# Minibinder substitutions against ribosomal protein bS6

The target is small ribosomal subunit protein bS6 from Poribacteria bacterium.

Target sequence: MREPRQYEVMFIIKPDLGAERTNDSINQVVEYMESNGCQVKRVERWGIRRLAYEIKKGQKFREGYYVIIIFDCDPQFAEPFKRWLMLRDEVLRVLLVRSEADPTKPIKPPTVEVLDVYEEELTPPQTTASSQASSQQSEKEG

Starting binder sequence: QNNKKEKIKKKFLEKMKKLIRKNLGEEEAKELEEKAEKVLKKLLKEDEDEEEFKQDLRLYKLLVLRKIQYKQ

Here is the predicted structure of the unmutated complex.
């Protein structure tokens, strides 16, 4: 048995469910977490935001409803929880990380959302010191 | 396959460090940079293809931006 640790999970819900079904999904996730011993400390609803890349799950999505939950749980549950969450039909993506956030302080969504639509920041290197380039050089590093 | 993800991780981490250093003081930046490196190492170990890894990195950038906003 391990001591609980604090995590934050960001997950993205299909944008076309509507408010009722979106809220139902979030409630079901929280209920699942609590029934497995998690202590949910904060739920942040960021709402509909653009995705950095299209995600295909049945159809293609360019937007999603972003949710962040800060919680404590047994570390052994973290990976099974992530898998469970990814398997939900309405969930497009999940990121789960350890957290040092203070859940009692209100935090609003990032104000620099435009930076995340700059997909070339994650394409192959654009180092200024060498041949920079077109996309083809960036993709050939192996 | 992991070689490509490792190179992507290194490039992303360097850009992330620039973002962090631009917006935080030296002590706070060092702490967040060390955490970011640990998180990216964990993400690299996951059984995901290259495209999924890139998406995880972009989501993590949002979490870092949120933390920068919080500390300001």
């Amino acid at each position: 048995m391990r001591e609980p640790r604090q995590y934050e999970v960001m997950f993205i819900i299909k944008p076309d469910l509507g408010a009722e079904r979106t809220n139902d999904s979030i409630n079901q996730v929280v209920e699942y977490m609590e029934s497995n011993g998690c202590q949910v400390k904060r739920v942040e609803r960021w709402g509909i935001r653009r995705l950095a890349y299209e995600i295909k799950k049945g159809q293609k999505f360019r937007e999603g409803y972003y949710v962040i939950i800060i919680f404590d749980c047994d570390p052994q549950f973290a990976e099974p929880f992530k898998r469970w969450l990814m398997l939900r039909d309405e969930v497009l993506r999940v990121l789960l990380v350890r957290s040092e956030a203070d859940p009692t302080k209100p935090i609003k969504p990032p104000t620099v959302e435009v930076l995340d639509v700059y997909e070339e920041e994650l394409t192959p290197p654009q180092t200024t010191a060498s041949s920079q380039a077109s996309s083809q050089q960036s993709e050939k590093e192996g | 396959q992991n070689n490509k993800k490792e190179k992507i991780k290194k490039k992303f981490l360097e850009k992330m460090k620039k973002l962090i250093r631009k917006n935080l003081g030296e002590e706070e930046a060092k702490e967040l940079e060390e955490k970011a490196e640990k998180v990216l190492k964990k993400l690299l170990k996951e059984d995901e293809d290259e495209e999924e890894f890139k998406q995880d990195l972009r989501l993590y950038k949002l979490l870092v931006l949120r933390k920068i906003q919080y500390k300001q």

All structures and binding effects described here are computed predictions, not measurements.

## The target's sheet and its charged rim

The first variant is L59M. Leu59, on the binder's third helix, packs against Met10, Ile12, Arg93 and Leu95 in the target's strands. The result is a predicted gain, and L59M becomes the running best. Methionine keeps those partners and also reaches target Val94, while binder Gln55 picks up contacts with target Leu51 and Ala52. A longer, flexible side chain probably fits this largely nonpolar patch more closely.

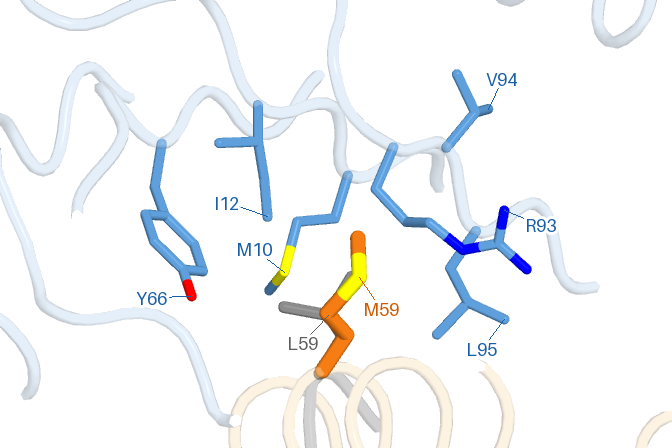
L59M beside target Met10, Ile12, Arg93, Val94 and Leu95, with the old side chain in gray, the new one in orange and target residues in blue. Here and below, any dashes link polar atoms that lie close in one sampled model; the text counts only contacts that most of the models share.

L43Y changes a leucine on the binder's second helix that rests on target Leu95. This variant is predicted to bind far worse and is dropped. Tyrosine still touches Leu95, but the salt bridge from binder Glu46 to target Lys82 disappears. The rigid ring may be too bulky here, disturbing the neighboring charge pair.

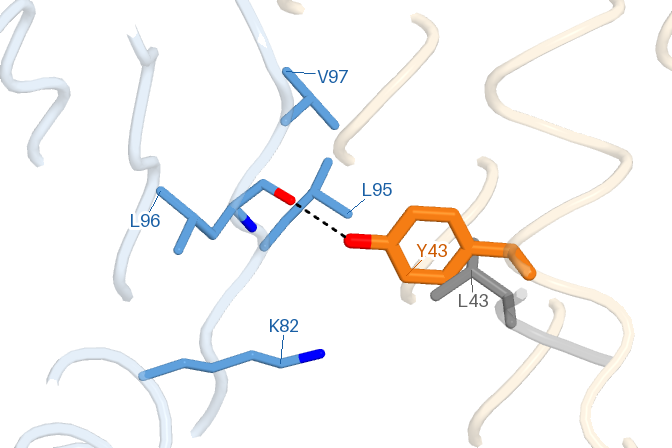
L43Y with target Lys82, Leu95, Leu96 and Val97.

R66E reverses the charge of a third-helix arginine that forms salt bridges with target Glu8 and Glu44, packs against Trp46 and lies near Arg42. It underperforms the running best in silico. The glutamate touches target Trp46 and Ile107, but the bridges are gone and its charge sits close to Glu8. Trading attraction for repulsion likely explains the result.

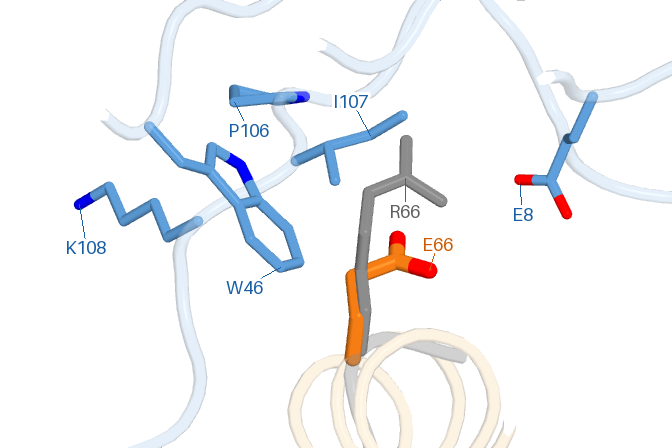
R66E near target Glu8, Trp46 and Ile107, with the old binder laid onto the new pose.

E52D shortens a third-helix glutamate that lies against target Arg93. Predicted binding is essentially unchanged, so Glu52 stays. Aspartate adds a salt bridge with Arg93, while binder Arg58 loses a hydrogen bond to the backbone of target Arg50. The two effects may cancel.

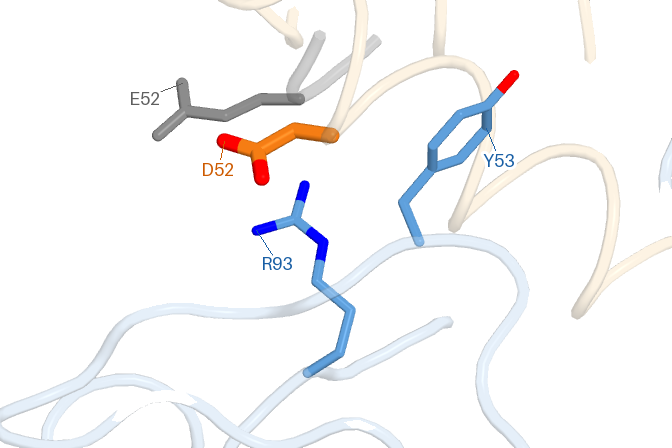
E52D with target Tyr53 and Arg93.

With E46V, a nonpolar side chain replaces the second-helix glutamate that pairs with target Lys82. The substitution is predicted to weaken binding and is not kept. Valine makes no lasting target contact, and the binder also loses Lys42's bridge to target Glu79 and Leu43's packing against target Leu95. The acid seems to help hold this stretch of helix in place.

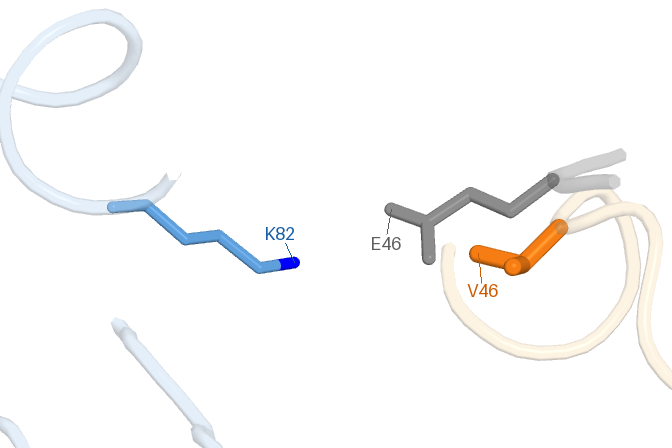
E46V with target Lys82.

## Around the target's Ala52 loop and Arg93

K54R alters a third-helix lysine that only grazes target Ala52. The variant is predicted to bind about as well as the running best, and is not adopted. Arginine is just as loosely engaged, so exchanging one long positive side chain for another presumably matters little.

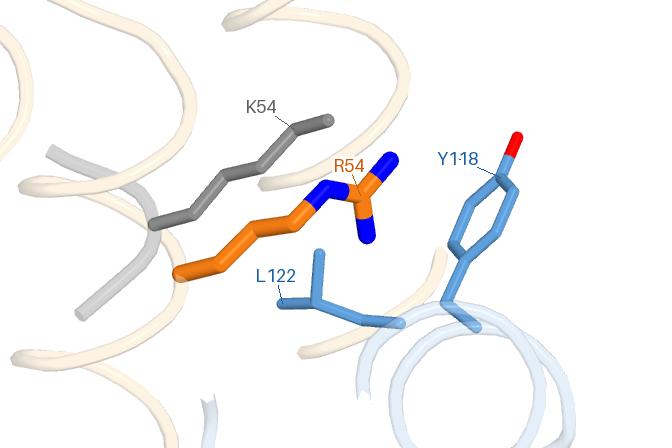
K54R with target Tyr118 and Leu122.

Next door is Q55R. Binder Gln55 nestles against target Leu51, Ala52 and Tyr53, and hydrogen-bonds to both the Ala52 backbone and Tyr66. The outcome is a predicted loss, and glutamine stays. Arginine instead bonds to the backbone of target Glu54 and packs against target Ile55 and Arg93. It is probably too long to occupy the amide's niche.

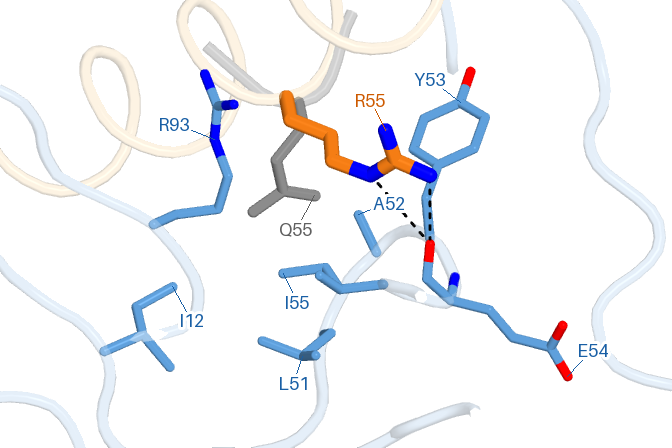
Q55R with target Leu51, Ala52, Tyr53, Glu54, Ile55 and Arg93.

M59F puts a ring where the binder's methionine contacts target Met10, Ile12, Arg93, Val94 and Leu95. It underperforms by a wide margin in silico and is set aside. Phenylalanine keeps those partners and adds target Tyr66, yet binder Gln55 loses target Leu51 and binder Tyr60 loses target Leu95. The stiff ring may push its neighbors off the surface, so touching more residues need not mean fitting better.

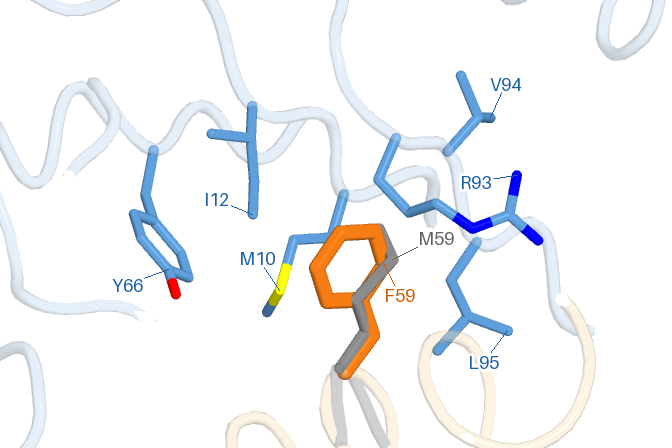
M59F among target Met10, Ile12, Tyr66 and Leu95, with the old binder laid onto the new pose.

Q55Y returns to the binder glutamine that links the target's Ala52 loop with Tyr66. This variant is predicted to bind worse than the running best. Tyrosine bonds to the backbone of target Ala52 and Tyr53 and packs against Tyr53, Ile55 and Arg93. Like arginine, it gives up the Tyr66 bond and the packing against Leu51 and Ala52, which suggests that those particular contacts matter.

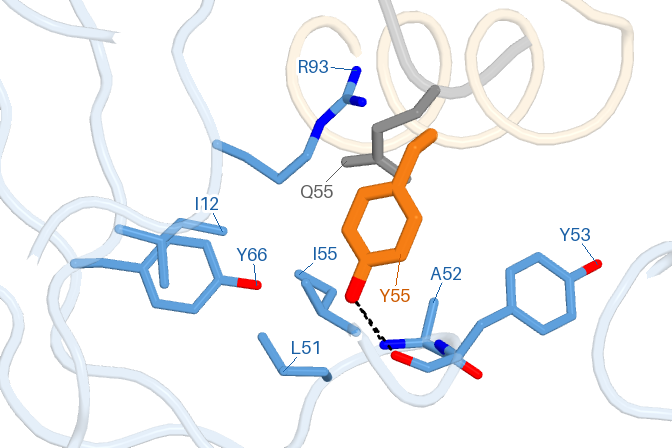
Q55Y with target Leu51, Ala52, Tyr53, Ile55, Tyr66 and Arg93.

D56T removes the charge from a third-helix aspartate that forms a salt bridge with target Arg93. There is no clear change in silico, and Asp56 is retained. Threonine hydrogen-bonds to the same arginine, and the backbone of binder Glu52 now does too. Neutral polar contacts apparently can stand in for this charge pair.

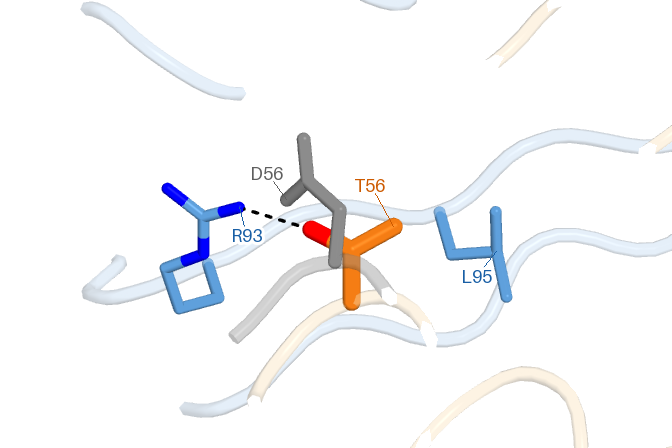
D56T with target Arg93 and Leu95.

## The second helix and the sheet contacts

K35S shortens a second-helix lysine that bonds to the backbone of target Arg98 and pairs with Glu100. A predicted loss follows, so the lysine stays. Serine has no steady partner on the target, most likely because it lacks both the reach and the charge.

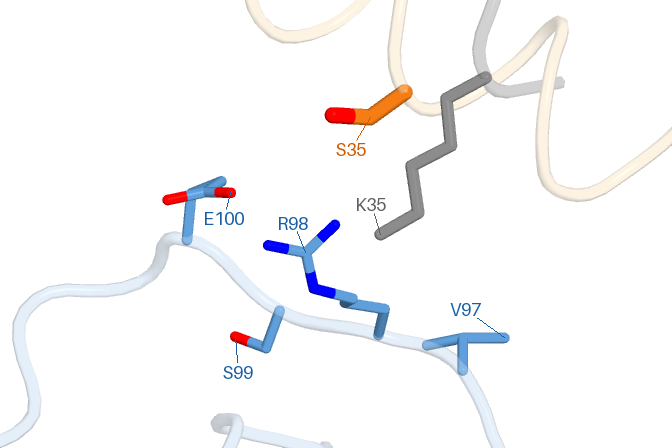
K35S with target Val97, Arg98, Ser99 and Glu100.

L43M revisits the binder leucine lying on target Leu95. It performs on a par with the running best in silico and is not carried forward. Methionine keeps the Leu95 contact. Taken with the tyrosine variant, this suggests room for a moderately sized aliphatic side chain but not for a large polar ring.

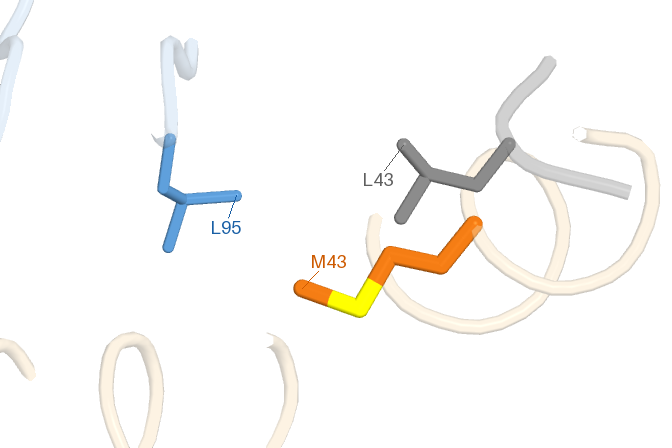
L43M with target Leu95.

M59A trims the binder methionine that spans target Met10, Ile12 and the stretch from Arg93 to Leu95. The substitution is predicted to weaken binding, and Met59 remains. Alanine reaches only Leu95, probably leaving the patch underfilled. Of the side chains tried here, methionine appears to balance reach and flexibility best.

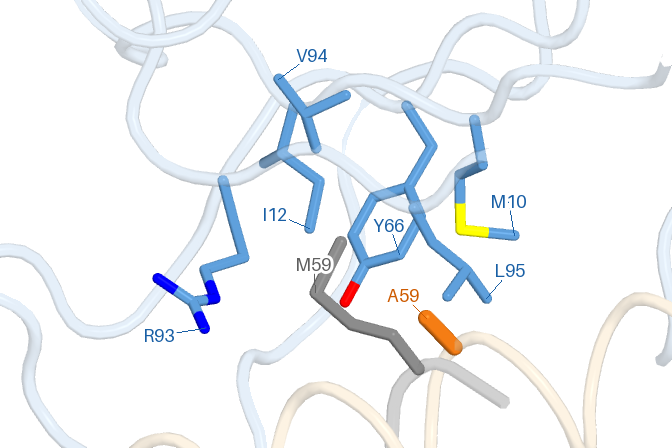
M59A with target Met10, Ile12, Arg93, Val94 and Leu95.

L63P replaces a leucine within the binder's third helix that contacts target Met10 and Ile68. The predicted loss is large, and the variant is discarded. No reliable bound arrangement emerges, so its contacts cannot be read. Proline lacks the backbone hydrogen a helix needs and may distort the segment that carries much of the interface.

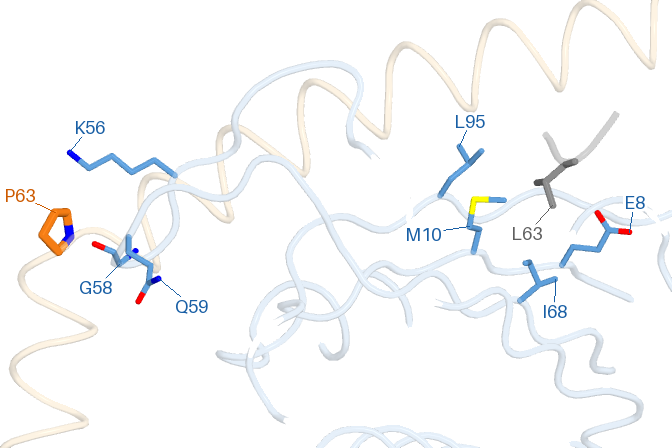
L63P laid onto the earlier design's pose, with target Glu8, Met10, Ile68 and Leu95.

E46R reverses the charge of the binder glutamate paired with target Lys82. It is predicted to bind worse and is not kept. Arginine sits near the positive target residues Lys82 and Arg93, and binder Lys42 loses its bridge to target Glu79, although binder Lys67 gains one to target Glu8. Valine and arginine both forfeit the Lys82 pairing, the likely common cause of their predicted losses.

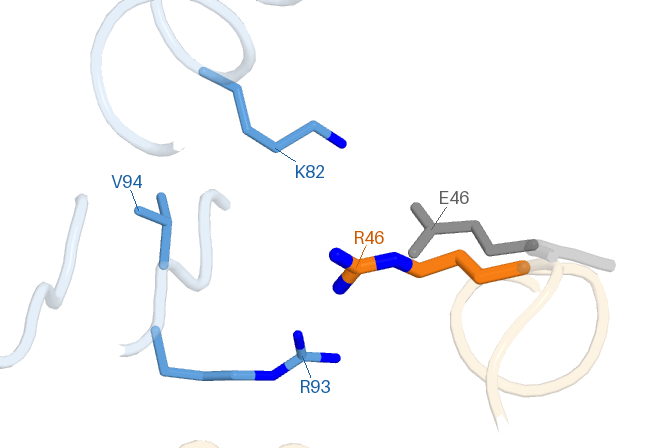
E46R with target Lys82, Arg93 and Val94.

## The target's loops and outer helix

Q55L swaps in a nonpolar side chain for the binder glutamine that hydrogen-bonds to target Tyr66 and the Ala52 backbone. The variant underperforms in silico, leaving the running best as it is. Leucine makes neither bond and packs against target Ile55 and Arg93 instead. Every replacement tried shifts this way and loses Tyr66, so the site seems to need glutamine's shape together with its polar tip.

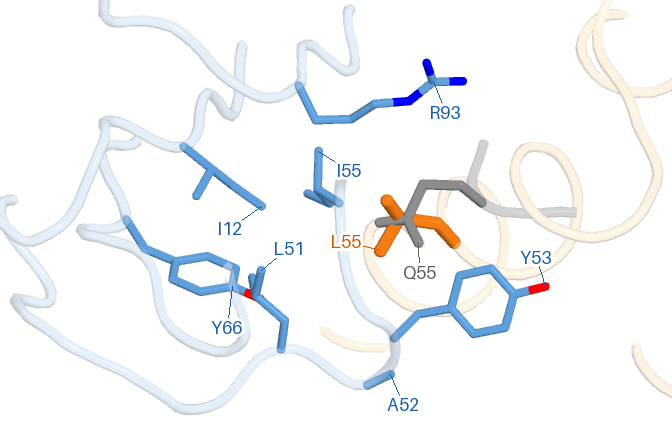
Q55L with target Leu51, Ala52, Tyr53, Ile55, Tyr66 and Arg93.

Y70E changes a tyrosine near the end of the binder's third helix that leans on target Ile107. It is predicted to strengthen binding greatly and joins L59M in the running best. Glutamate packs against target Ala101, Asp102 and Lys105 and bonds to the Asp102 backbone. Binder Lys67 gains a bond to the target's Glu100 backbone, and binder Leu62 and Gln69 contact target Pro110 and Ile107, respectively. The slimmer side chain probably lets the helix end settle against this loop, outweighing the loss of binder Arg66's bridge to target Glu8 and binder Arg58's bond to target Arg50.

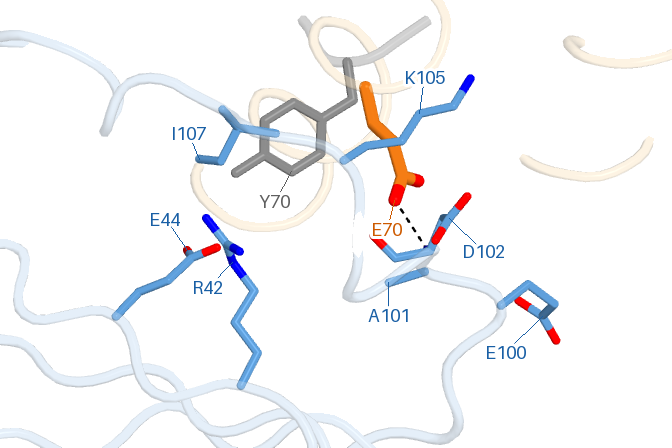
Y70E with target Glu100, Ala101, Asp102, Lys105 and Ile107.

K15E reverses the charge of a first-helix lysine that packs against target Glu121 and forms a salt bridge with it. Predicted binding stays about level with the new running best, and Lys15 is retained. Glutamate makes no persistent target contact, which suggests that this peripheral bridge contributes little.

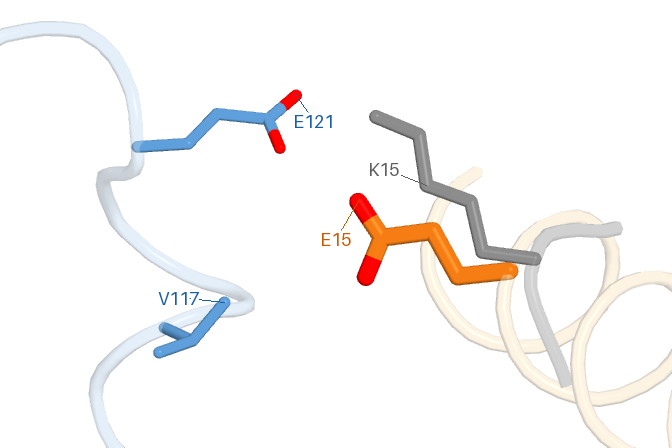
K15E with target Val117 and Glu121.

## What the predictions favor

The best design overall is L59M/Y70E. It is predicted to bind far better than the starting design, with a confidently modelled interface.

Final binder sequence: QNNKKEKIKKKFLEKMKKLIRKNLGEEEAKELEEKAEKVLKKLLKEDEDEEEFKQDLRMYKLLVLRKIQEKQ

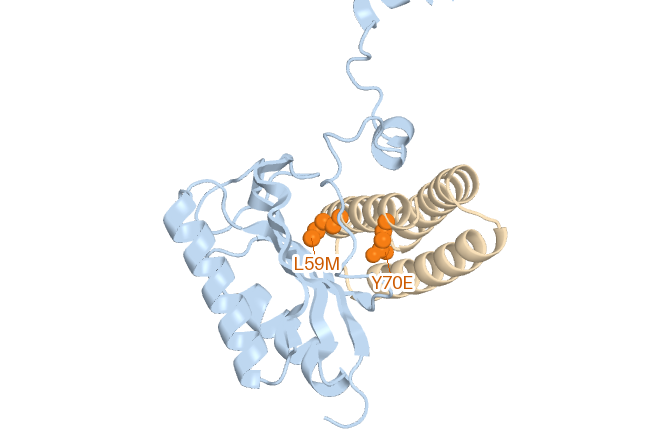
The whole final complex, with the target in pale blue, the binder in pale orange and the side chains changed by L59M/Y70E as orange spheres.

The predictions favor an unbroken third helix laid across the target's sheet. Binder position 59 does best with a flexible methionine over target Met10, Ile12 and Leu95, flanked by leucines at binder positions 62 and 63. Binder position 43 accepts leucine or methionine against target Leu95.

Around this core, they favor specific polar side chains on the binder: Gln55 for target Tyr66 and the Ala52 backbone, Glu70 for the loop around target Asp102, Glu46 for target Lys82, Lys35 for target Glu100, and Arg66 for the acidic patch at target Glu44. Binder positions 15, 52, 54 and 56 tolerate the substitutions tried, so not every salt bridge appears essential.

The changes to avoid in the binder, by these predictions, are above all aromatic rings at 43 or 59 and proline at 63. Plain predicted losses also come from shrinking 35 or 59, replacing Gln55, removing the acid at 46, or reversing the charge at 66.